Lecture notes: reading a designed binder one mutant at a time

The target was a pentapeptide repeat-containing protein from unclassified Polyangium, possibly one domain of the full sequence.

Target sequence: MIAEKVDFSGADLSWGAYTDAFMAGARFDGAKLAHADFSRTDFTGASFRDADLSGADFEHCDLRGADFTGAKLAGARFPGAKLDGVIV

Starting binder, a 93-residue minibinder and the first reference: LSREFREEVRERLAERKERYLREHPDFRLTPAEQAVFDRFREAVARYPASQSIPIIIQARAQFPADASEEKGRLFKLLSRLYLDAIRDARARQ

Predicted starting complex, target first:
């Protein structure tokens, strides 16, 4: 499942499953991502600026270089995620 | 080959739905939920598996969560069934 560098800014992805995907460089600026299941997804270099990630699941994600500036992260989970170089 | 793969995904999706309903005998899909499932089934016939994310996003817009946790969890189930069917079909190649 491939969505590299695609722009999802402002989209409502809340409560969806988007697991085992390749989304390197994708943009989710201002997106509604609450309670989304992203487990085992490649988000290297992705942007989540100002996104609502409340309760989102990033288990085993690759988030190296991802940008979370301004994101809501209450309840978000990151077990086993690669977080080198993330911006908060 | 991609046509044959898409038919395999569609069959796996139907099988996963039927198994879930057998395992949860009091569970019933509302007409709106059935329409989301049918949209995923039709999308398998029309589009490559690489389009699954945009397809789930479009379905999300047509499946109002009503802000309820129950409706949200159900949408997660339906989108998960779709992705699992794709995974199952790839494993059989």
């Amino acid at each position: 499942m491939i969505a590299e560098k695609v722009d999802f800014s402002g989209a409502d992805l809340s409560w969806g499953a988007y697991t085992d995907a390749f989304m390197a460089g994708a943009r989710f600026d201002g997106a509604k991502l609450a309670h989304a299941d992203f487990s085992r997804t490649d988000f290297t270099g992705a942007s989540f600026r100002d996104a609502d990630l409340s309760g989102a699941d990033f288990e085993h994600c690759d988030l190296r270089g991802a940008d979370f500036t301004g994101a809501k992260l209450a309840g978000a989970r990151f077990p086993g995620a690669k977080l080198d170089g993330v911006i908060v | 080959l991609s046509r044959e793969f898409r038919e395999e995904v569609r069959e796996r999706l139907a099988e996963r739905k039927e198994r879930y309903l057998r395992e949860h005998p009091d569970f019933r899909l509302t007409p709106a939920e059935q329409a989301v499932f049918d949209r995923f089934r039709e999308a398998v016939a029309r589009y490559p598996a690489s389009q699954s994310i945009p397809i789930i996003i479009q379905a999300r817009a047509q499946f109002p969560a009503d802000a309820s946790e129950e409706k949200g969890r159900l949408f997660k189930l339906l989108s998960r069934l779709y992705l699992d069917a794709i995974r199952d079909a790839r494993a059989r190649q």

All the structures here, and all the binding effects, were computed rather than measured, and any of them could be wrong.

The first mutant carried I53→L + I57→F. Here's my read on the pair: probably a loss in affinity. Both positions lie on the binder's helix 3. Before the change, I53 touched the target's M1, Y18 and M23, and I57 touched F8 and L13. In the model L53 kept all three of its neighbors, while F57 kept both of its own and added Y18. The contact list therefore doesn't explain the predicted loss; a poorer fit of the reshaped side chains is one possibility. The starting design remained the reference.

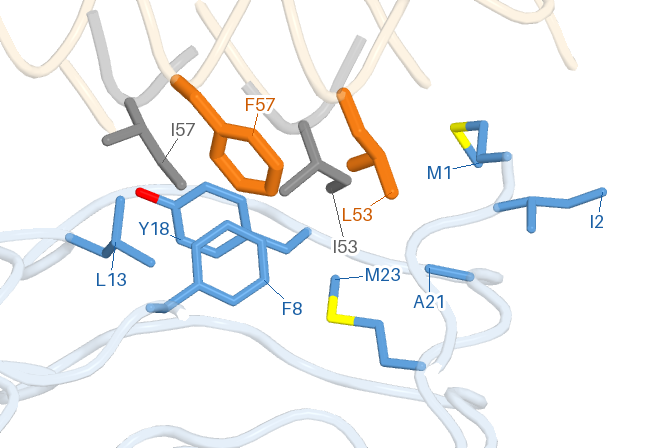
Binder substitutions I53→L + I57→F near target residues M1, F8, L13, Y18 and M23, with the old side chains in gray, the new ones in orange and the target in blue. In every panel, a dashed line is a polar contact in that particular model; some don't hold up in repeat predictions, and the text doesn't count them.

The second mutant combined I53→L + R87→I. Binding verdict for the binder: predicted to be much worsened. R87, on helix 4, had formed a salt bridge with the target's D20, while sitting near the like-charged R40. The model gave no trustworthy placement for the mutant, so its new contacts can't be read. A likely factor is that isoleucine has no charge to offer D20, though L53 was present too. The reference was unchanged.

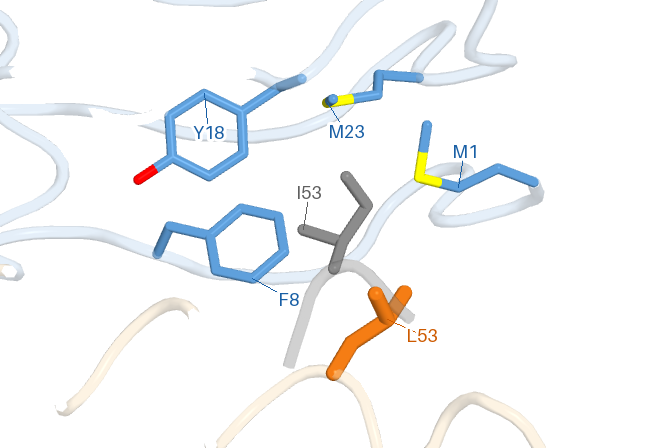
I53→L laid onto the earlier design's pose, near target residues M1, F8, Y18 and M23.

Next came S50→V + L83→F. With these substitutions, the binder likely ranked far below the reference as a binder. S50, in the loop before helix 3, had only grazed the target's I2. L83, on helix 4, had packed against M1, A17 and Y18. The mutant's position on the target was too uncertain to interpret. Phenylalanine is bulkier than leucine and may have been crowded at position 83, but the two changes weren't separated. The start was kept as the reference.

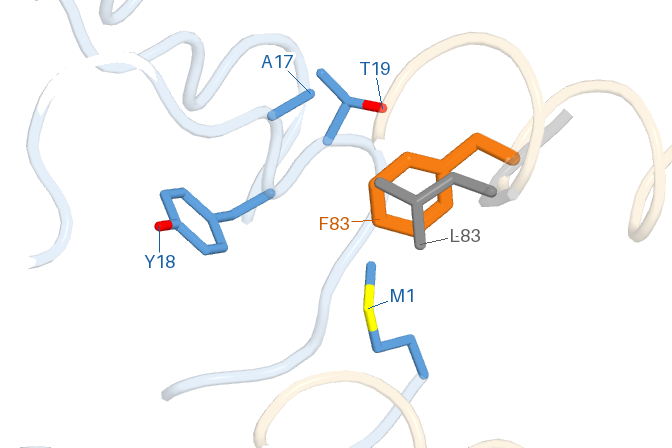
L83→F laid onto the earlier design's pose, near target residues M1, A17, Y18 and T19.

The following mutant had I57→V + R87→M. Here's my read on it: probably a large loss in affinity. I57 had been in contact with the target's F8 and L13, and R87 had been paired with D20. No reliable complex was modelled. Valine is slightly smaller than isoleucine, but the loss of positive charge opposite D20 seems the more likely problem, as it did with R87→I. The reference stayed as it was.

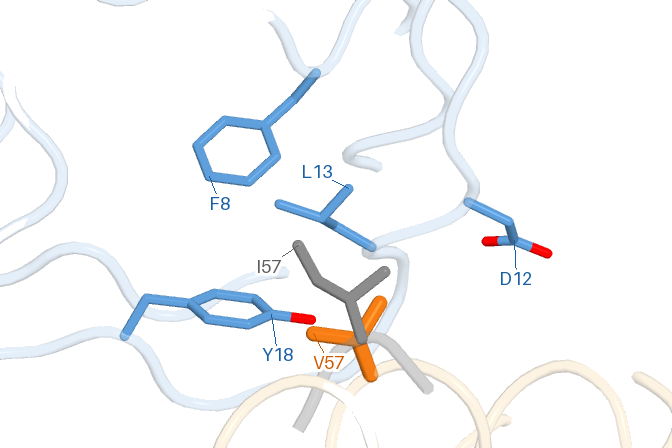
I57→V laid onto the earlier design's pose, near target residues F8, D12, L13 and Y18.

Then came K76→E + L83→W. Binding verdict for the binder: predicted to be much worsened. On helix 4, K76 had lain against the target's W15 and D37. Its side chain had hydrogen-bonded to the backbone of H35, and its own backbone to the backbone of W15. The modelled pose was again unreliable. Glutamate would have brought a negative charge close to the negative D37, which probably hurt, though the large tryptophan at 83 may have contributed. The starting design was still the one to beat.

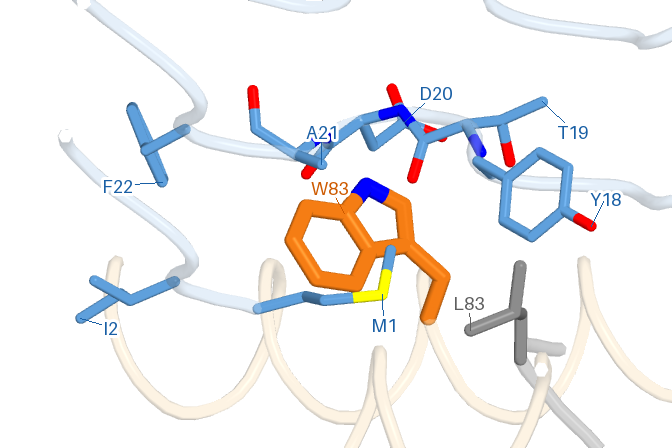
L83→W laid onto the earlier design's pose, near target residues M1, Y18, T19 and D20.

The next mutant carried E69→L + R90→K. With both in place, the binder likely ranked far below the reference as a binder. E69, on helix 4, had packed on the target's W15, and R90, farther along that helix, had made only marginal contact with M1. The new arrangement couldn't be placed with confidence. The old contacts don't explain the result: leucine could plausibly have packed on W15 as well, and R90→K kept the positive charge. The reference didn't change.

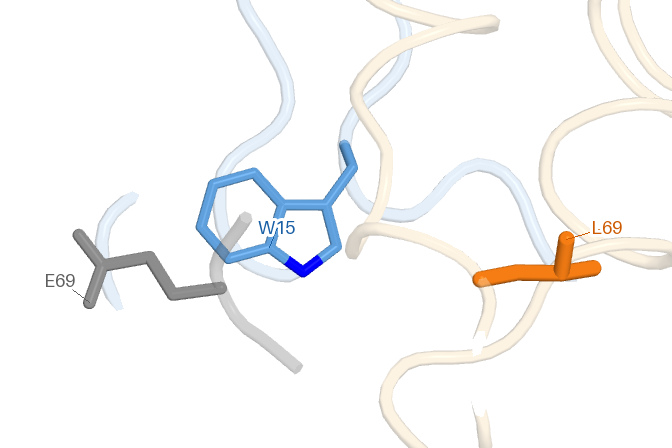
E69→L laid onto the earlier design's pose, near target residue W15.

G72→Y + R80→W followed. Here's my read on this pair: probably a large loss in affinity. Both sit on helix 4. G72 had scarcely met the target's W15, whereas R80 had packed on A17 and formed a salt bridge with D37. The model did not settle on a dependable pose. Tryptophan can't replace arginine's charge opposite D37, which is a reasonable partial explanation, with the added bulk of Y72 left untested on its own. The start was retained.

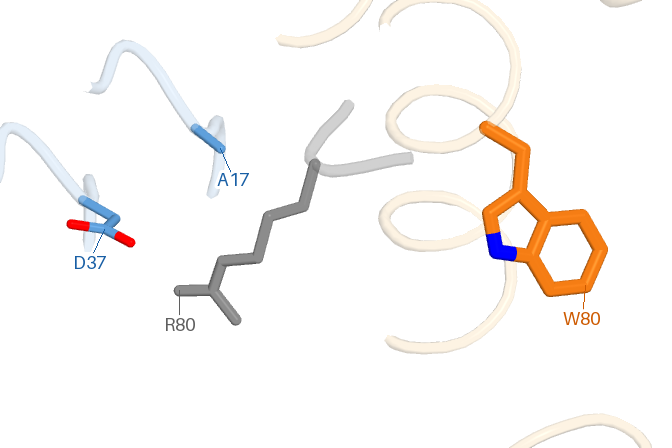
R80→W laid onto the earlier design's pose, near target residues A17 and D37.

The next mutant had E7→L + K76→M. Binding verdict for the binder: predicted to be improved. Position 7, on helix 1, had no steady target contact before or after. M76 kept the backbone hydrogen bond with the target's W15 and its packing on W15 and D37. It also reached G16, A17 and A36, but gave up the side-chain hydrogen bond to H35. Elsewhere, R87 gained packing on R40, I53 lost M23 and L83 lost M1. Methionine's wider nonpolar contact may have helped, but E7→L came with it and the credit can't be divided. This mutant, with L7 and M76, became the reference.

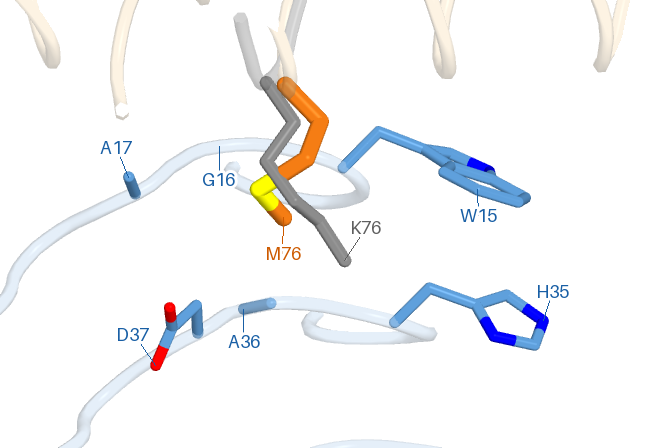
K76→M near target residues W15, G16, A17, H35, A36 and D37.

I53→V + M76→K came next, the second substitution restoring the original lysine. With these changes, the binder likely ranked far below the reference as a binder. In the new reference, I53 packed on the target's Y18 and A21, while M76 had the broad contacts just described. The mutant's interface wasn't modelled reliably. Valine is shorter than isoleucine and may have filled the space by Y18 less well, but the lysine could also have mattered. The reference kept I53 and M76.

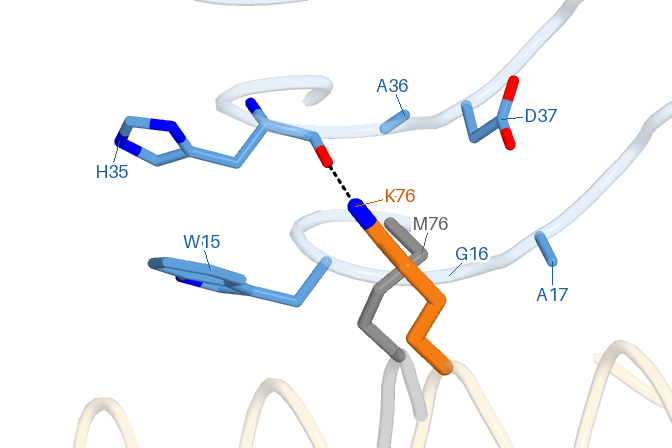
M76→K near target residues W15, G16, A17, H35, A36 and D37.

Another mutant joined A67→P + R73→E. Here's my read on it: probably a large loss in affinity. A67 was in a loop without steady target contact, and R73, on helix 4, packed on the target's W15. No clear pose emerged. Proline restricts the backbone and might have disturbed the loop, while R73→E reversed a charge at the interface; the pair can't tell us which mattered more. The reference was not replaced.

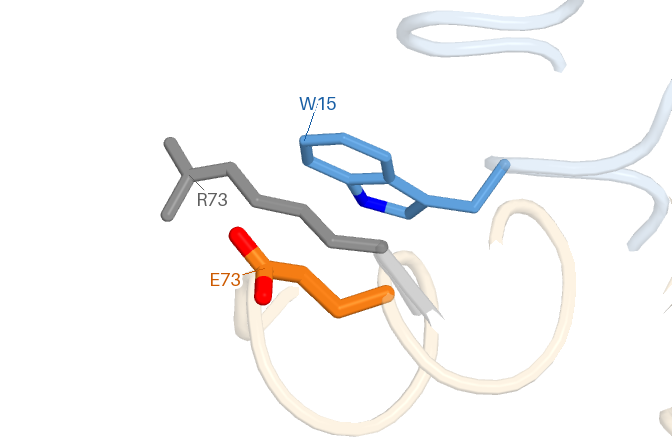
R73→E laid onto the earlier design's pose, near target residue W15.

The next mutant paired I53→V + R73→E. Binding verdict for the binder: predicted to be much worsened. I53 had been against the target's Y18 and A21, and R73 against W15. Once more the computed complex was too uncertain to show what replaced those contacts. Less nonpolar bulk at 53 and the reversed charge at 73 are both plausible causes. The reference remained in place.

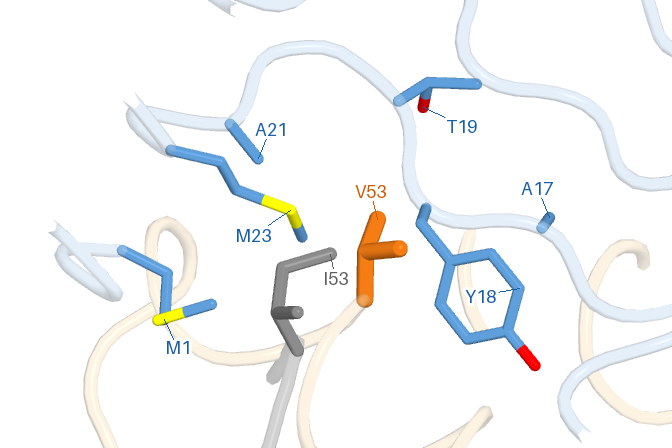
I53→V laid onto the earlier design's pose, near target residues M1, A17, Y18, A21 and M23.

I53→V + I55→V came after that. With this pair, the binder likely ranked far below the reference as a binder. Both residues belong to helix 3, but only I53 had touched the target, at Y18 and A21; I55 had no steady contact. The mutant had no well-defined modelled interface. The smaller side chain at 53 may again have packed less fully, though a change at 55 could have affected the binder itself. The reference carried on unchanged.

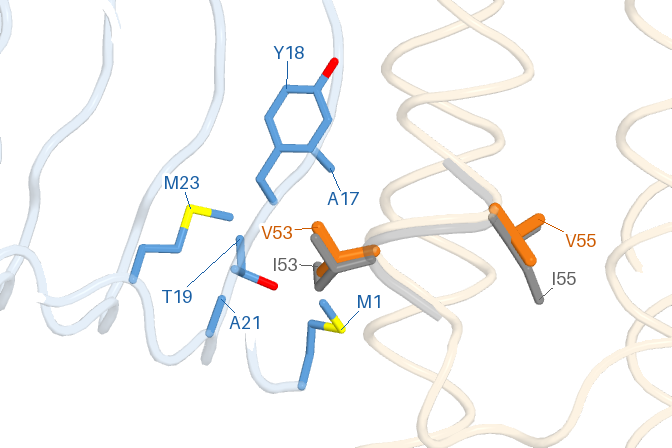
I53→V + I55→V near target residues M1, A17, Y18, A21 and M23.

The next mutant had I57→T + F75→L. Here's my read on it: probably a large loss in affinity. In the reference, I57 packed on the target's F8, L13 and Y18, and F75, on helix 4, packed on G16. The predicted placement was not dependable. Threonine is smaller and more polar than isoleucine, so it probably suited that nonpolar trio poorly, with F75→L a possible contributor. The reference held.

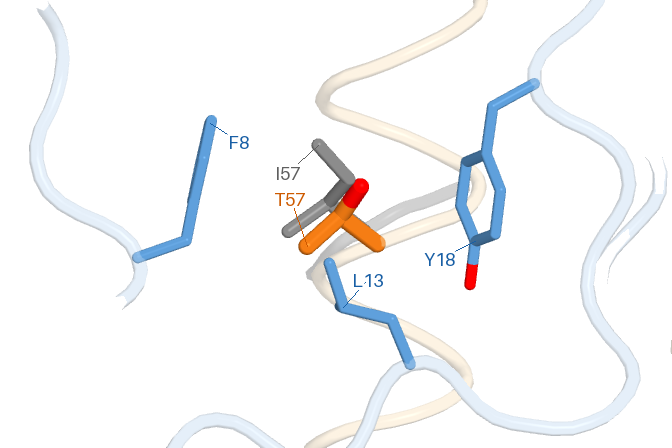
I57→T laid onto the earlier design's pose, near target residues F8, L13 and Y18.

I53→V + R80→V followed. Binding verdict for the binder: predicted to be much worsened. I53 had packed on the target's Y18 and A21, and R80 had held a salt bridge with D37. The model left the mutant's contacts unresolved. Valine at 80 has no charge for D37, a likely part of the loss, as with R80→W earlier. The reference stayed put.

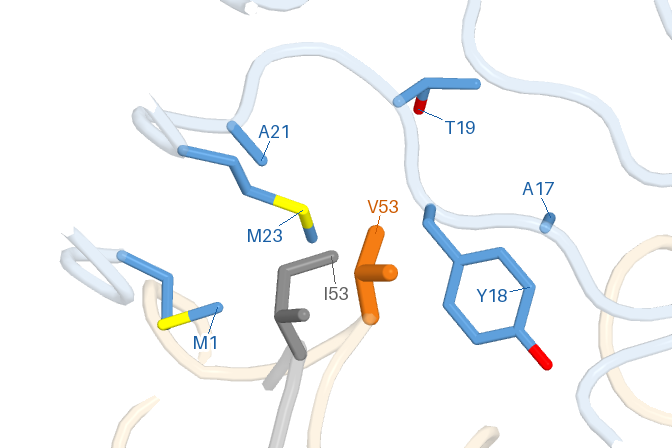
I53→V laid onto the earlier design's pose, near target residues M1, A17, Y18, A21 and M23.

The next mutant carried M76→K + D88→E. With these substitutions, the binder likely ranked above the reference as a binder. K76 kept the backbone hydrogen bond with the target's W15 and packing on that residue. It lost the contacts with G16, A17, A36 and D37, but its side chain again hydrogen-bonded to the backbone of H35. D88→E, on helix 4, preserved the negative charge and had no steady target contact. R87 also regained its salt bridge with D20. The recovered polar contacts may have helped, though neither substitution was isolated. This mutant, with L7, K76 and E88, became the reference.

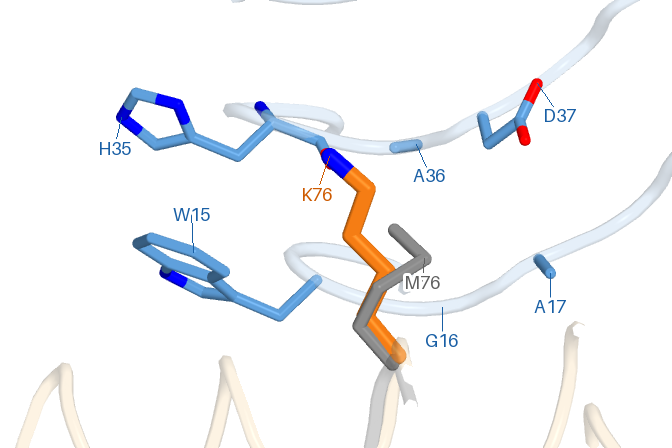
M76→K near target residues W15, G16, A17, H35, A36 and D37.

The last mutant had P54→R + R73→E. Here's my read on it: probably a large loss in affinity. P54, on helix 3, had no steady target contact, and R54 gained packing on the target's M1. E73 still packed on W15, as R73 had. The contacts alone don't explain the drop; the reversed charge at 73 is one suspect, and the loss of proline at 54 is another. The reference was kept.

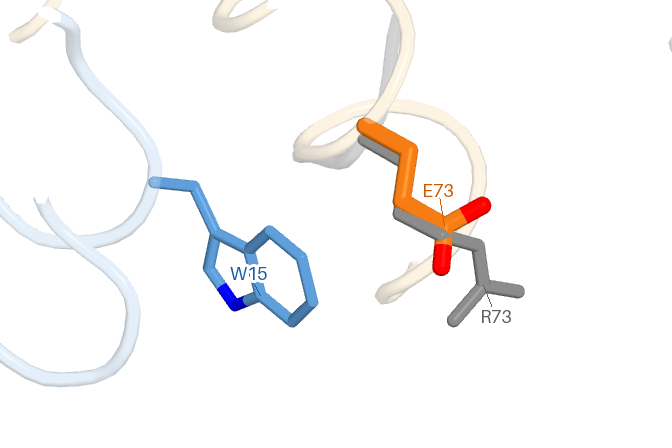
R73→E near target residue W15.

The overall best was therefore the mutant with M76→K + D88→E. Compared with the start, it differed only by E7→L and D88→E, and it was predicted to bind far better.

Final binder sequence: LSREFRLEVRERLAERKERYLREHPDFRLTPAEQAVFDRFREAVARYPASQSIPIIIQARAQFPADASEEKGRLFKLLSRLYLDAIREARARQ

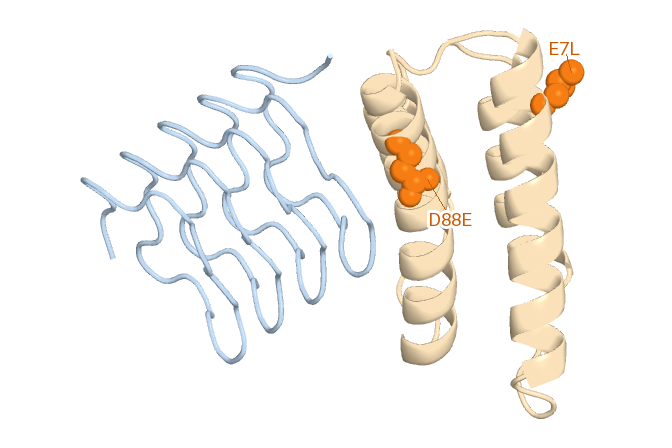
The whole final complex, with the target in pale blue, the binder in pale orange, and the side chains at E7→L and D88→E as orange spheres.

What did this target want from a binder? The predictions favored a nonpolar face on helix 3, with I53, I56 and I57 set around the target's M1, F8, L13, Y18 and A21. Leucine or valine at 53, and phenylalanine, valine or threonine at 57, appeared only in losing mutants, always with a partner, so isoleucine is the safer choice rather than a proven need. L83 completed this face, and larger aromatic residues there fared badly in company.

Positive side chains suited the acidic spots: R60 at D12, R80 at D37 and R87 at D20. Uncharged replacements at 80 and 87 always accompanied large predicted losses; R60 was never tested. Around W15, the predictions favored keeping E69 and R73, and glutamate at 73 is best avoided. Position 76 accepted lysine or methionine in improving mutants, while glutamate appeared only in a losing one. S79, which hydrogen-bonded to the backbone of A17, was left untouched throughout.

Finally, the two substitutions that separated the best design from the start lay outside the direct contacts. Their joint benefit is a prediction that the contacts don't explain, and a reminder to look beyond the interface.